# Tuning a minibinder against a LEA type 2 family protein

The target is a LEA type 2 family protein from a Gemmatimonadales bacterium, possibly one domain of it: MTRWLRARLLLGLGALGCAGLPGLPENPDIQLSRVVVRGLGVTGGNLDLVLDVRNPNQFDLRGTRLVAGFEVEDTHVGDVTYDNPYTVPRDGVTDVTLPLRFTWSGVGAAFRSLLGAGDIPYTMKGQATLTAVGTTINVPFTRRGRAPISRVRVSPIP

The starting minibinder has 66 residues: DEEMFLEALELVFARAVREGEPTEEYAERILREVRRGLREGLDPVVFMAEDENGELYFYVEFSPAQ

This is the structural model for those sequences.
């Protein structure tokens, strides 16, 4: 077998590689849409991580567990476990809100500055436990990007 | 750590004031209340909440000193 034939076969396999063949199960696309600051205290604070879970399949996905680690600029901020059931409709999107607790000692000065800047560069790694067509699977994910921190409003209660 | 907490709170409130809610006077009042509580040995927590119209606000709660 010549080197030319091997190289063509390898390139051909790469060119024939298909993401998302119709009718085959596809992993959901999990992205952080925004971060909400819920509370700040002397030892740390509470955030809500609002995730968009997009289901490209033609069948519903039922989630039972979602775990994630959250990093900002290579600093681990915290871990979260979401154990409430949720459904992502076929060809649809749903929001999942992950409550995250952090400590000041764990996060550092860069994180504090980003809370005031309103936009946060992140890395999120985790697993989603999903049930589809009678089968339960664990879907690992890694997402990097930037997410807005929701605007903080302070007004009197009437 | 009180210094980290206060720095973060000031940055968050400064952003909120730049974005038009709340007034600078209101934000400074809340910060003074937090600082007073810390000097008195209390344990302040600043919460973000929504009213019935969906408008966000802060409030401060203090735990007793130990």
């Amino acid at each position: 077998m010549t080197r030319w034939l091997r190289a063509r076969l390898l390139l051909g396999l790469g060119a024939l590689g298909c993401a998302g063949l119709p009718g085959l199960p596809e992993n959901p696309d999990i992205q952080l849409s925004r971060v909400v600051v819920r509370g700040l205290g002397v030892t740390g604070g509470n955030l809500d991580l609002v995730l968009d879970v997009r289901n490209p399949n033609q069948f519903d996905l039922r989630g039972t567990r979602l775990v994630a680690g959250f990093e900002v600029e290579d600093t681990h901020v915290g871990d979260v476990t979401y154990d409430n059931p949720y459904t992502v409709p076929r060809d649809g999107v749903t929001d999942v809100t992950l409550p995250l607790r952090f400590t000041w000692s764990g996060v550092g000065a860069a994180f504090r500055s980003l809370l005031g800047a309103g936009d946060i560069p992140y890395t999120m790694k985790g697993q989603a436990t999903l049930t589809a067509v009678g089968t339960t699977i664990n879907v690992p994910f890694t997402r990097r990007g930037r997410a807005p921190i929701s605007r903080v409003r302070v007004s009197p209660i009437p | 750590d009180e210094e980290m907490f206060l720095e973060a709170l000031e940055l968050v409130f400064a952003r909120a004031v730049r974005e038009g809610e709340p007034t600078e006077e209101y934000a400074e009042r809340i910060l003074r209340e937090v600082r007073r509580g810390l000097r008195e040995g209390l344990d302040p927590v600043v919460f973000m909440a929504e009213d019935e119209n969906g408008e966000l606000y802060f409030y401060v709660e203090f735990s007793p000193a130990q």

All structures and outcomes here are computed predictions; none comes from an experiment.

The binder's first helix lies against target Leu40, Trp104, Arg112 and Leu115, while its first strand pairs with the backbone of target Arg38 and Leu40. Other contacts reach the target loop carrying Arg151 and Arg153. Below, target residues are always labelled as such, and the rest are the binder's.

## Mutant 1

Phe47Asn/Met48Ile/Ala49Asp is a predicted gain and becomes the running best. Ile48 keeps methionine's contacts, including the backbone hydrogen bond to target Arg38, and Asn47 stays peripheral. Asp49 brings a negative charge near that arginine. Both this charge and isoleucine's preference for strands may help, but their effects can't be separated.

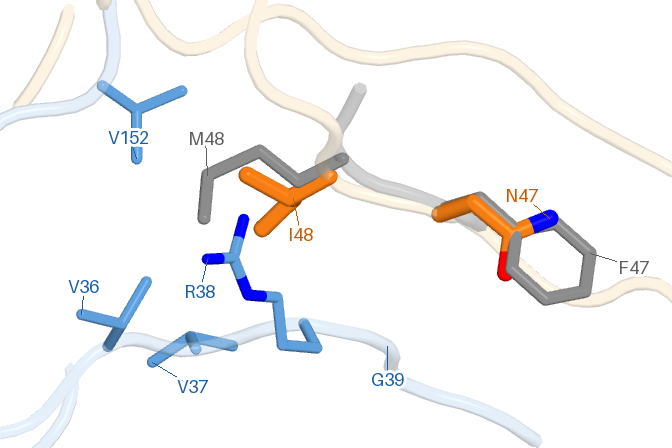
Met48Ile and Phe47Asn near target Val37, Arg38 and Gly39, with old side chains gray, new ones orange and the target blue. Dashes in these pictures mark polar contacts in a single prediction; the text goes by what most predictions agree on, which may be fewer bonds.

## Mutant 2

Asp1Ser/Phe13Leu/Glu50Gln is expected to help and is carried forward. Ser1 preserves the backbone bond to target Val42, and position 13 stays off the interface. Gln50 now grazes target Arg153, and Glu19 settles against target Arg151. These small shifts don't clearly explain the gain.

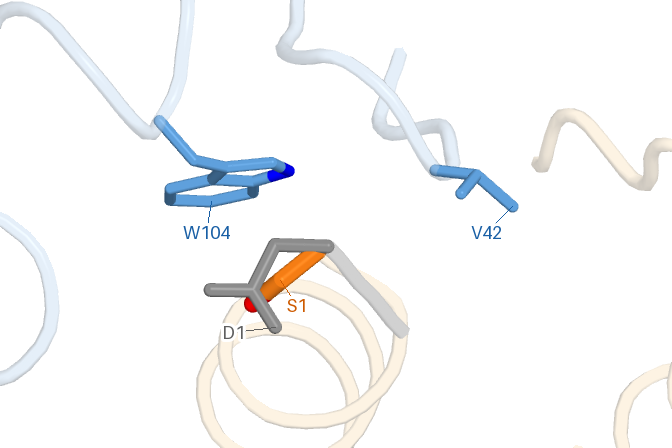
Asp1Ser beside target Val42 and Trp104.

## Mutant 3

Phe5Trp/Gln50Thr/Leu56Tyr gives a large predicted loss. The binder can't be placed reliably, so the new contacts are unknown. Phe5 normally rests on target Leu40, Gly41 and Val42, and Leu56 on target Val152 and Arg153. Larger rings may crowd either spot.

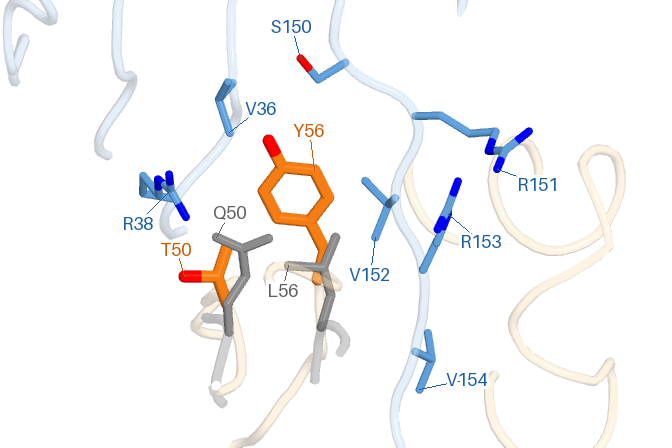
Leu56Tyr and Gln50Thr with target Arg151, Val152 and Arg153.

## Mutant 4

Glu19Arg/Pro44Glu is expected to reduce affinity sharply. Reversing the charge at 19 removes a salt bridge to target Arg151. Glu44 makes a backbone bond to target Val42 but gives up proline's nonpolar contact there. Either change could be responsible.

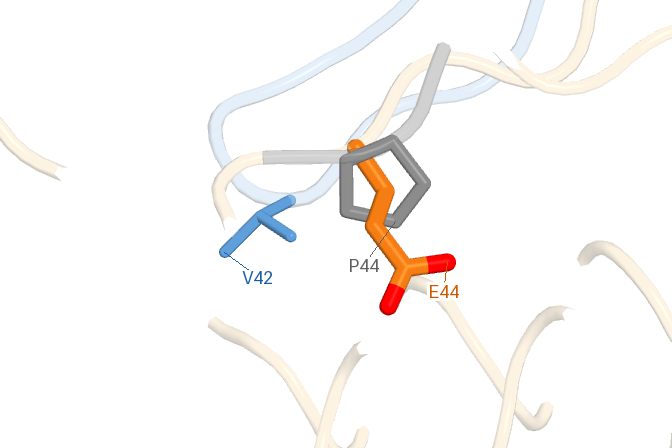
Pro44Glu next to target Val42.

## Mutant 5

Phe5Met/Glu21Phe leaves predicted binding about level, so the running best stands. Flexible, hydrophobic Met5 covers the same patch as phenylalanine. Phe21 loses the salt bridge to target Arg151, while Asp49 forms one with target Arg153, perhaps compensating.

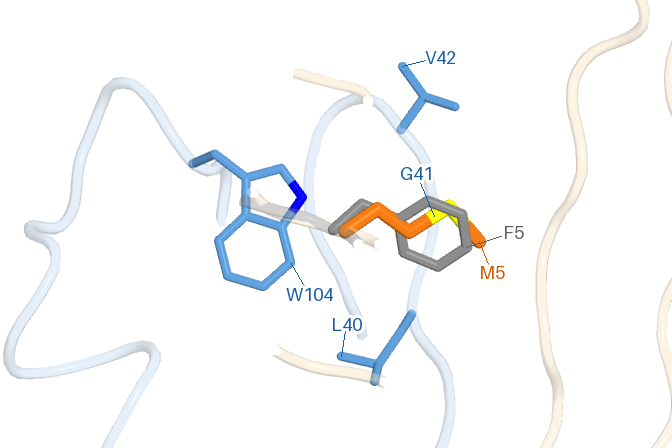
Phe5Met with target Leu40, Gly41, Val42 and Trp104.

## Mutant 6

Leu11Ile/Val45Asn is expected to be a stronger binder and takes over as the running best. Where Leu11 only skims the target helix, Ile11 sits against target Arg112 and Ser113. Val12 and Ile48 also gain contact with target Arg151. Position 45 remains marginal, so a closer fit at 11 is a plausible cause, though not an isolated one.

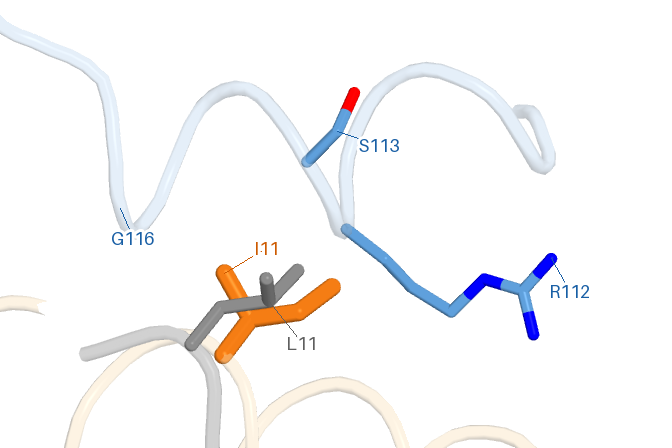
Leu11Ile facing target Arg112, Ser113 and Gly116.

## Mutant 7

Phe5Ile/Phe58Asp is expected to hurt badly, and no trustworthy complex emerges. Branched isoleucine may fit poorly beside target Leu40 and Val42. Phe58 has little target contact, so a charge there might instead disturb the binder's own fold.

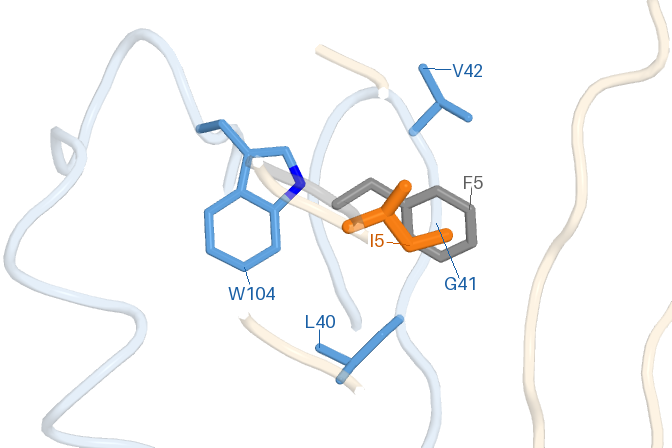
Phe5Ile near target Leu40, Gly41 and Val42.

## Mutant 8

Asn45Val/Ile48Met/Asp49Glu is a predicted loss. The first two mutations restore starting residues, and the backbone bond from 48 to target Arg38 survives. Glu49 keeps its charge yet loses aspartate's salt bridge to that arginine, suggesting that length matters. Leu9 also loses contact with target Leu40, so the blame may be shared.

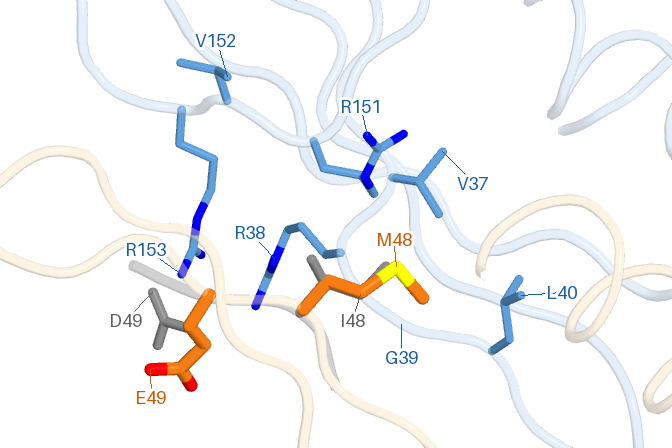
Ile48Met and Asp49Glu with target Val37, Arg38 and Arg151.

## Mutant 9

With Glu7Asp/Pro44Trp/Asp49Ser, the design is expected to be a much weaker binder. Asp7 still pairs with target Arg112 but no longer lies along it. Bulky Trp44 hardly reaches target Val42, proline's partner, and Ser49 drops the salt bridge to target Arg38. All three could contribute.

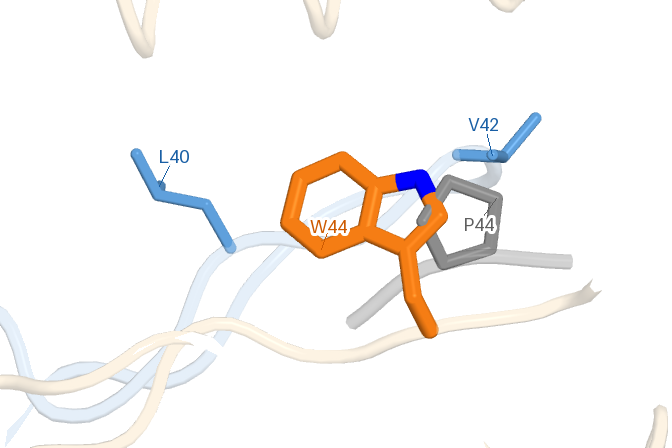
Pro44Trp beside target Leu40 and Val42.

## Mutant 10

Glu2Val/Ala8Tyr/Ile11Tyr brings a steep predicted loss. Position 2 stays peripheral. Tyr8 reaches target Leu40, Phe111 and Leu115, but positions 4, 8 and 11 all lose target Arg112, and Val12 loses target Leu115 and Arg151. The large rings may prevent the helix from seating closely.

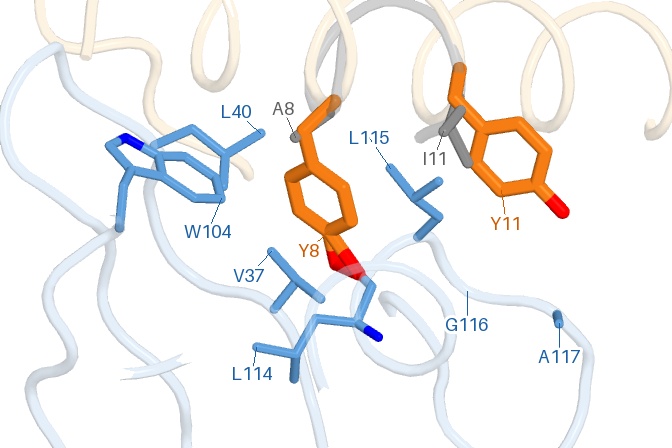
Ala8Tyr and Ile11Tyr among target Leu40, Trp104 and Leu115.

## Mutant 11

Glu33Gln/Tyr57Val makes no clear predicted difference and isn't kept. Neither position holds a lasting target contact before or after, which fits the neutral result.

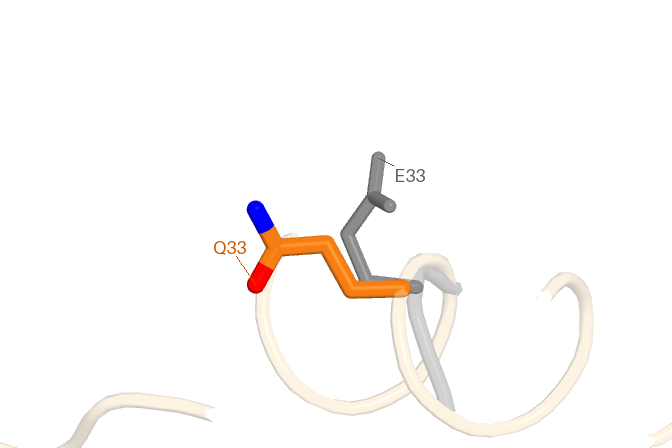
Glu33Gln, with no target residue close enough to draw.

## Mutant 12

Glu2Arg/Glu19Asp is expected to enhance affinity and becomes the running best. Arg2, like glutamate, only brushes target Val42. The shorter Asp19 retains the salt bridge to target Arg151, Glu21 joins it there, and Asn53 gains a backbone bond to target Ile157. Better seating of this target loop may explain the gain, though neither mutation is tested alone.

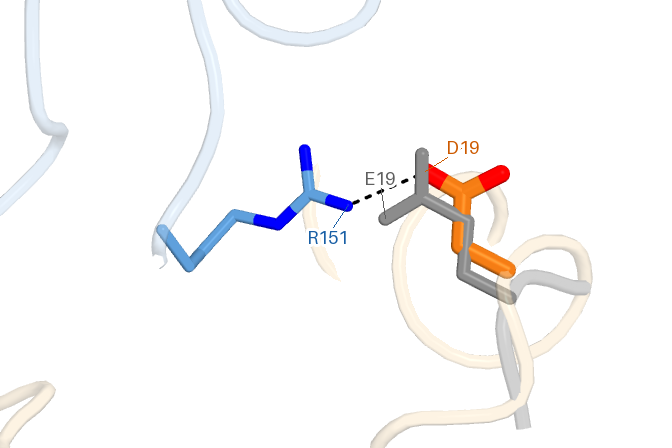
Glu19Asp beside target Arg151.

## Mutant 13

Ser1Trp/Phe5Ile/Ile11Asp produces a large predicted loss, with no dependable binding arrangement. It alters both the end of the binder that meets target Val42 and the contact with target Arg112 and Ser113. Poorer hydrophobic fit at 5 or 11 is a reasonable guess.

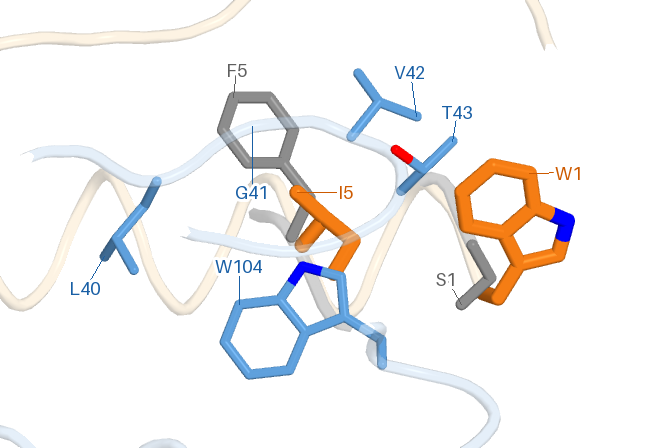
Phe5Ile and Ser1Trp near target Leu40, Val42 and Trp104.

## Mutant 14

Ser1Ala/Ala16Gly is expected to hurt. Ala1 loses the backbone bond to target Val42, and Gly16 loses a faint contact with target Arg151. Glycine may also loosen the helix, which would fit the loss of the nearby Glu21 salt bridge to that arginine.

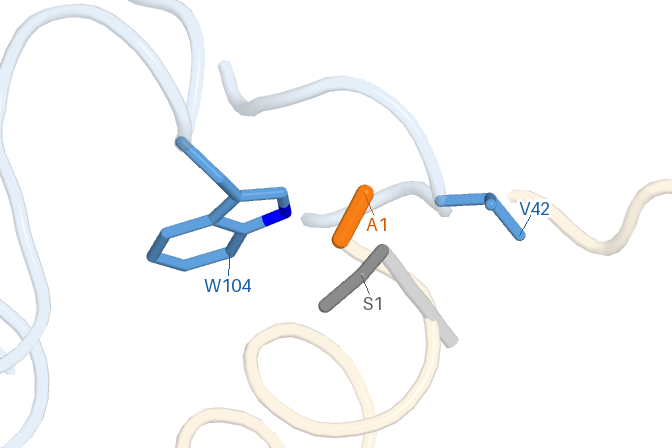
Ser1Ala with target Val42 and Trp104.

## Mutant 15

Glu7Asp/Asp19Pro/Glu21Arg is expected to reduce affinity greatly. Asp7 keeps its hold on target Arg112, but positions 19 and 21 lose their salt bridges to target Arg151, and the binder shifts. The missing acids are likely culprits, and proline may distort the helix too.

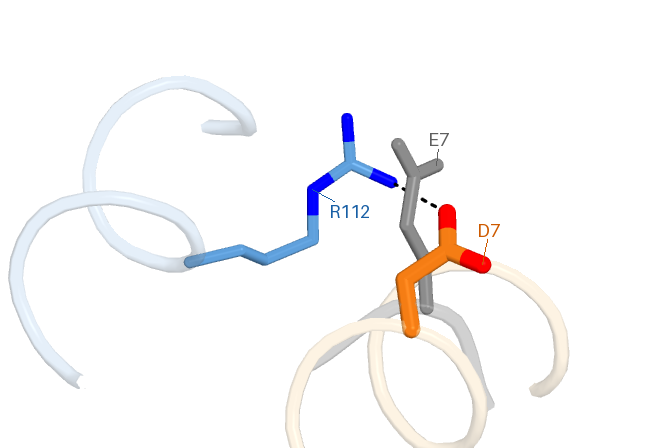
Glu7Asp next to target Arg112.

## Mutant 16

Met4Gln/Val46Tyr is a heavy predicted loss. Polar Gln4 keeps target Trp104 and Arg112 but loses target Gly108 and Ala109. Tyr46 retains its backbone bond and adds contact with target Gly39 and Leu40. However, the binder moves, and Leu9 and Val12 come off target Leu40, perhaps displaced by the ring.

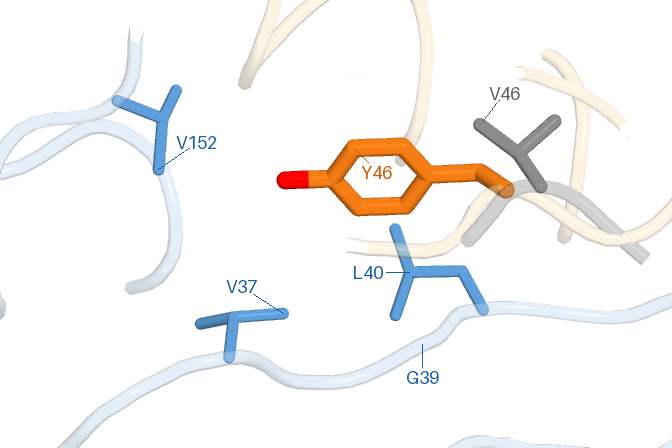
Val46Tyr with target Val37, Gly39 and Leu40.

## Mutant 17

Glu7Asp/Arg15Gln/Leu56Gly is expected to be a far weaker binder. Asp7 again holds target Arg112. Gln15 lacks arginine's hydrogen bonds to the backbone of target Gly116 and Ala117, while Gly56 gives up most of leucine's contact with target Arg151 and Val152. These losses probably outweigh any benefit of removing a positive charge near target Arg151.

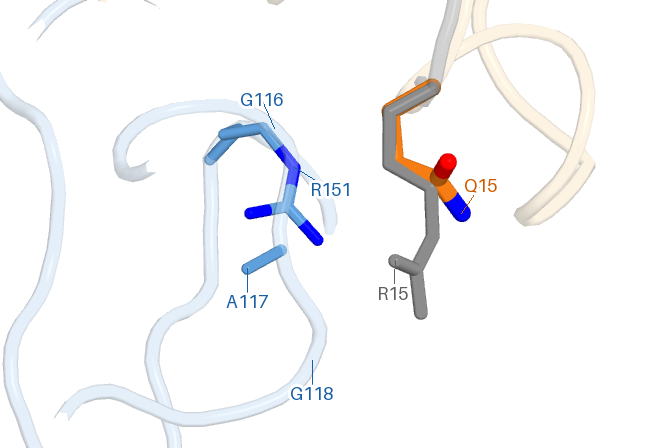
Arg15Gln near target Gly116, Ala117 and Arg151.

## The resulting design

The best design combines mutants 1, 2, 6 and 12 and is expected to be a much stronger binder than the start: SREMFLEALEIVLARAVRDGEPTEEYAERILREVRRGLREGLDPNVNIDQDENGELYFYVEFSPAQ

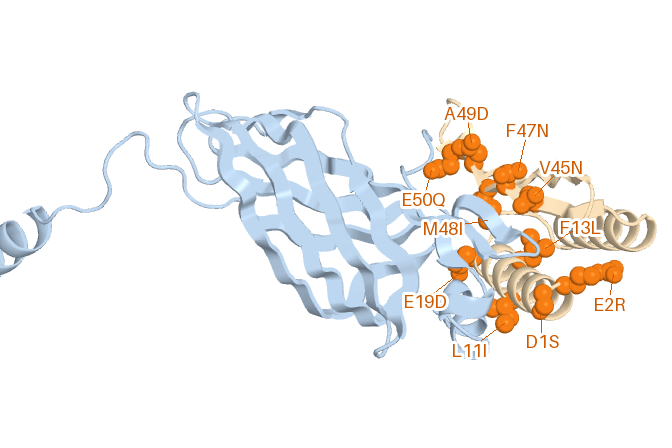
The final complex, with the target pale blue, the binder pale orange and changed side chains as orange spheres.

## What this target wants

The predictions favor a closely seated helix with a hydrophobic face. Met4 and a small Ala8 meet target Trp104, while Phe5, Leu9 and Val12 cover target Leu40. Methionine also appears tolerated at 5. Ile11 and an acid at 7 engage target Arg112, and Arg15 bonds to the backbone of target Gly116 and Ala117.

Along the strand, they favor backbone pairing from Val46 and Ile48 to target Leu40 and Arg38, with Ser1 and Pro44 at target Val42. Acids complement the arginines: Asp49 for target Arg38, and Asp19 and Glu21 for target Arg151, although Glu21 looks more dispensable. Leu56 supplies nonpolar contact with the same target loop.

The predictions disfavor large rings at 8, 11, 44 and 46, tryptophan or isoleucine at 5, glycine at 16 or 56, and removal of the acids at 19 and 49. Each of these comes bundled with other mutations, so treat them as inferences worth testing singly.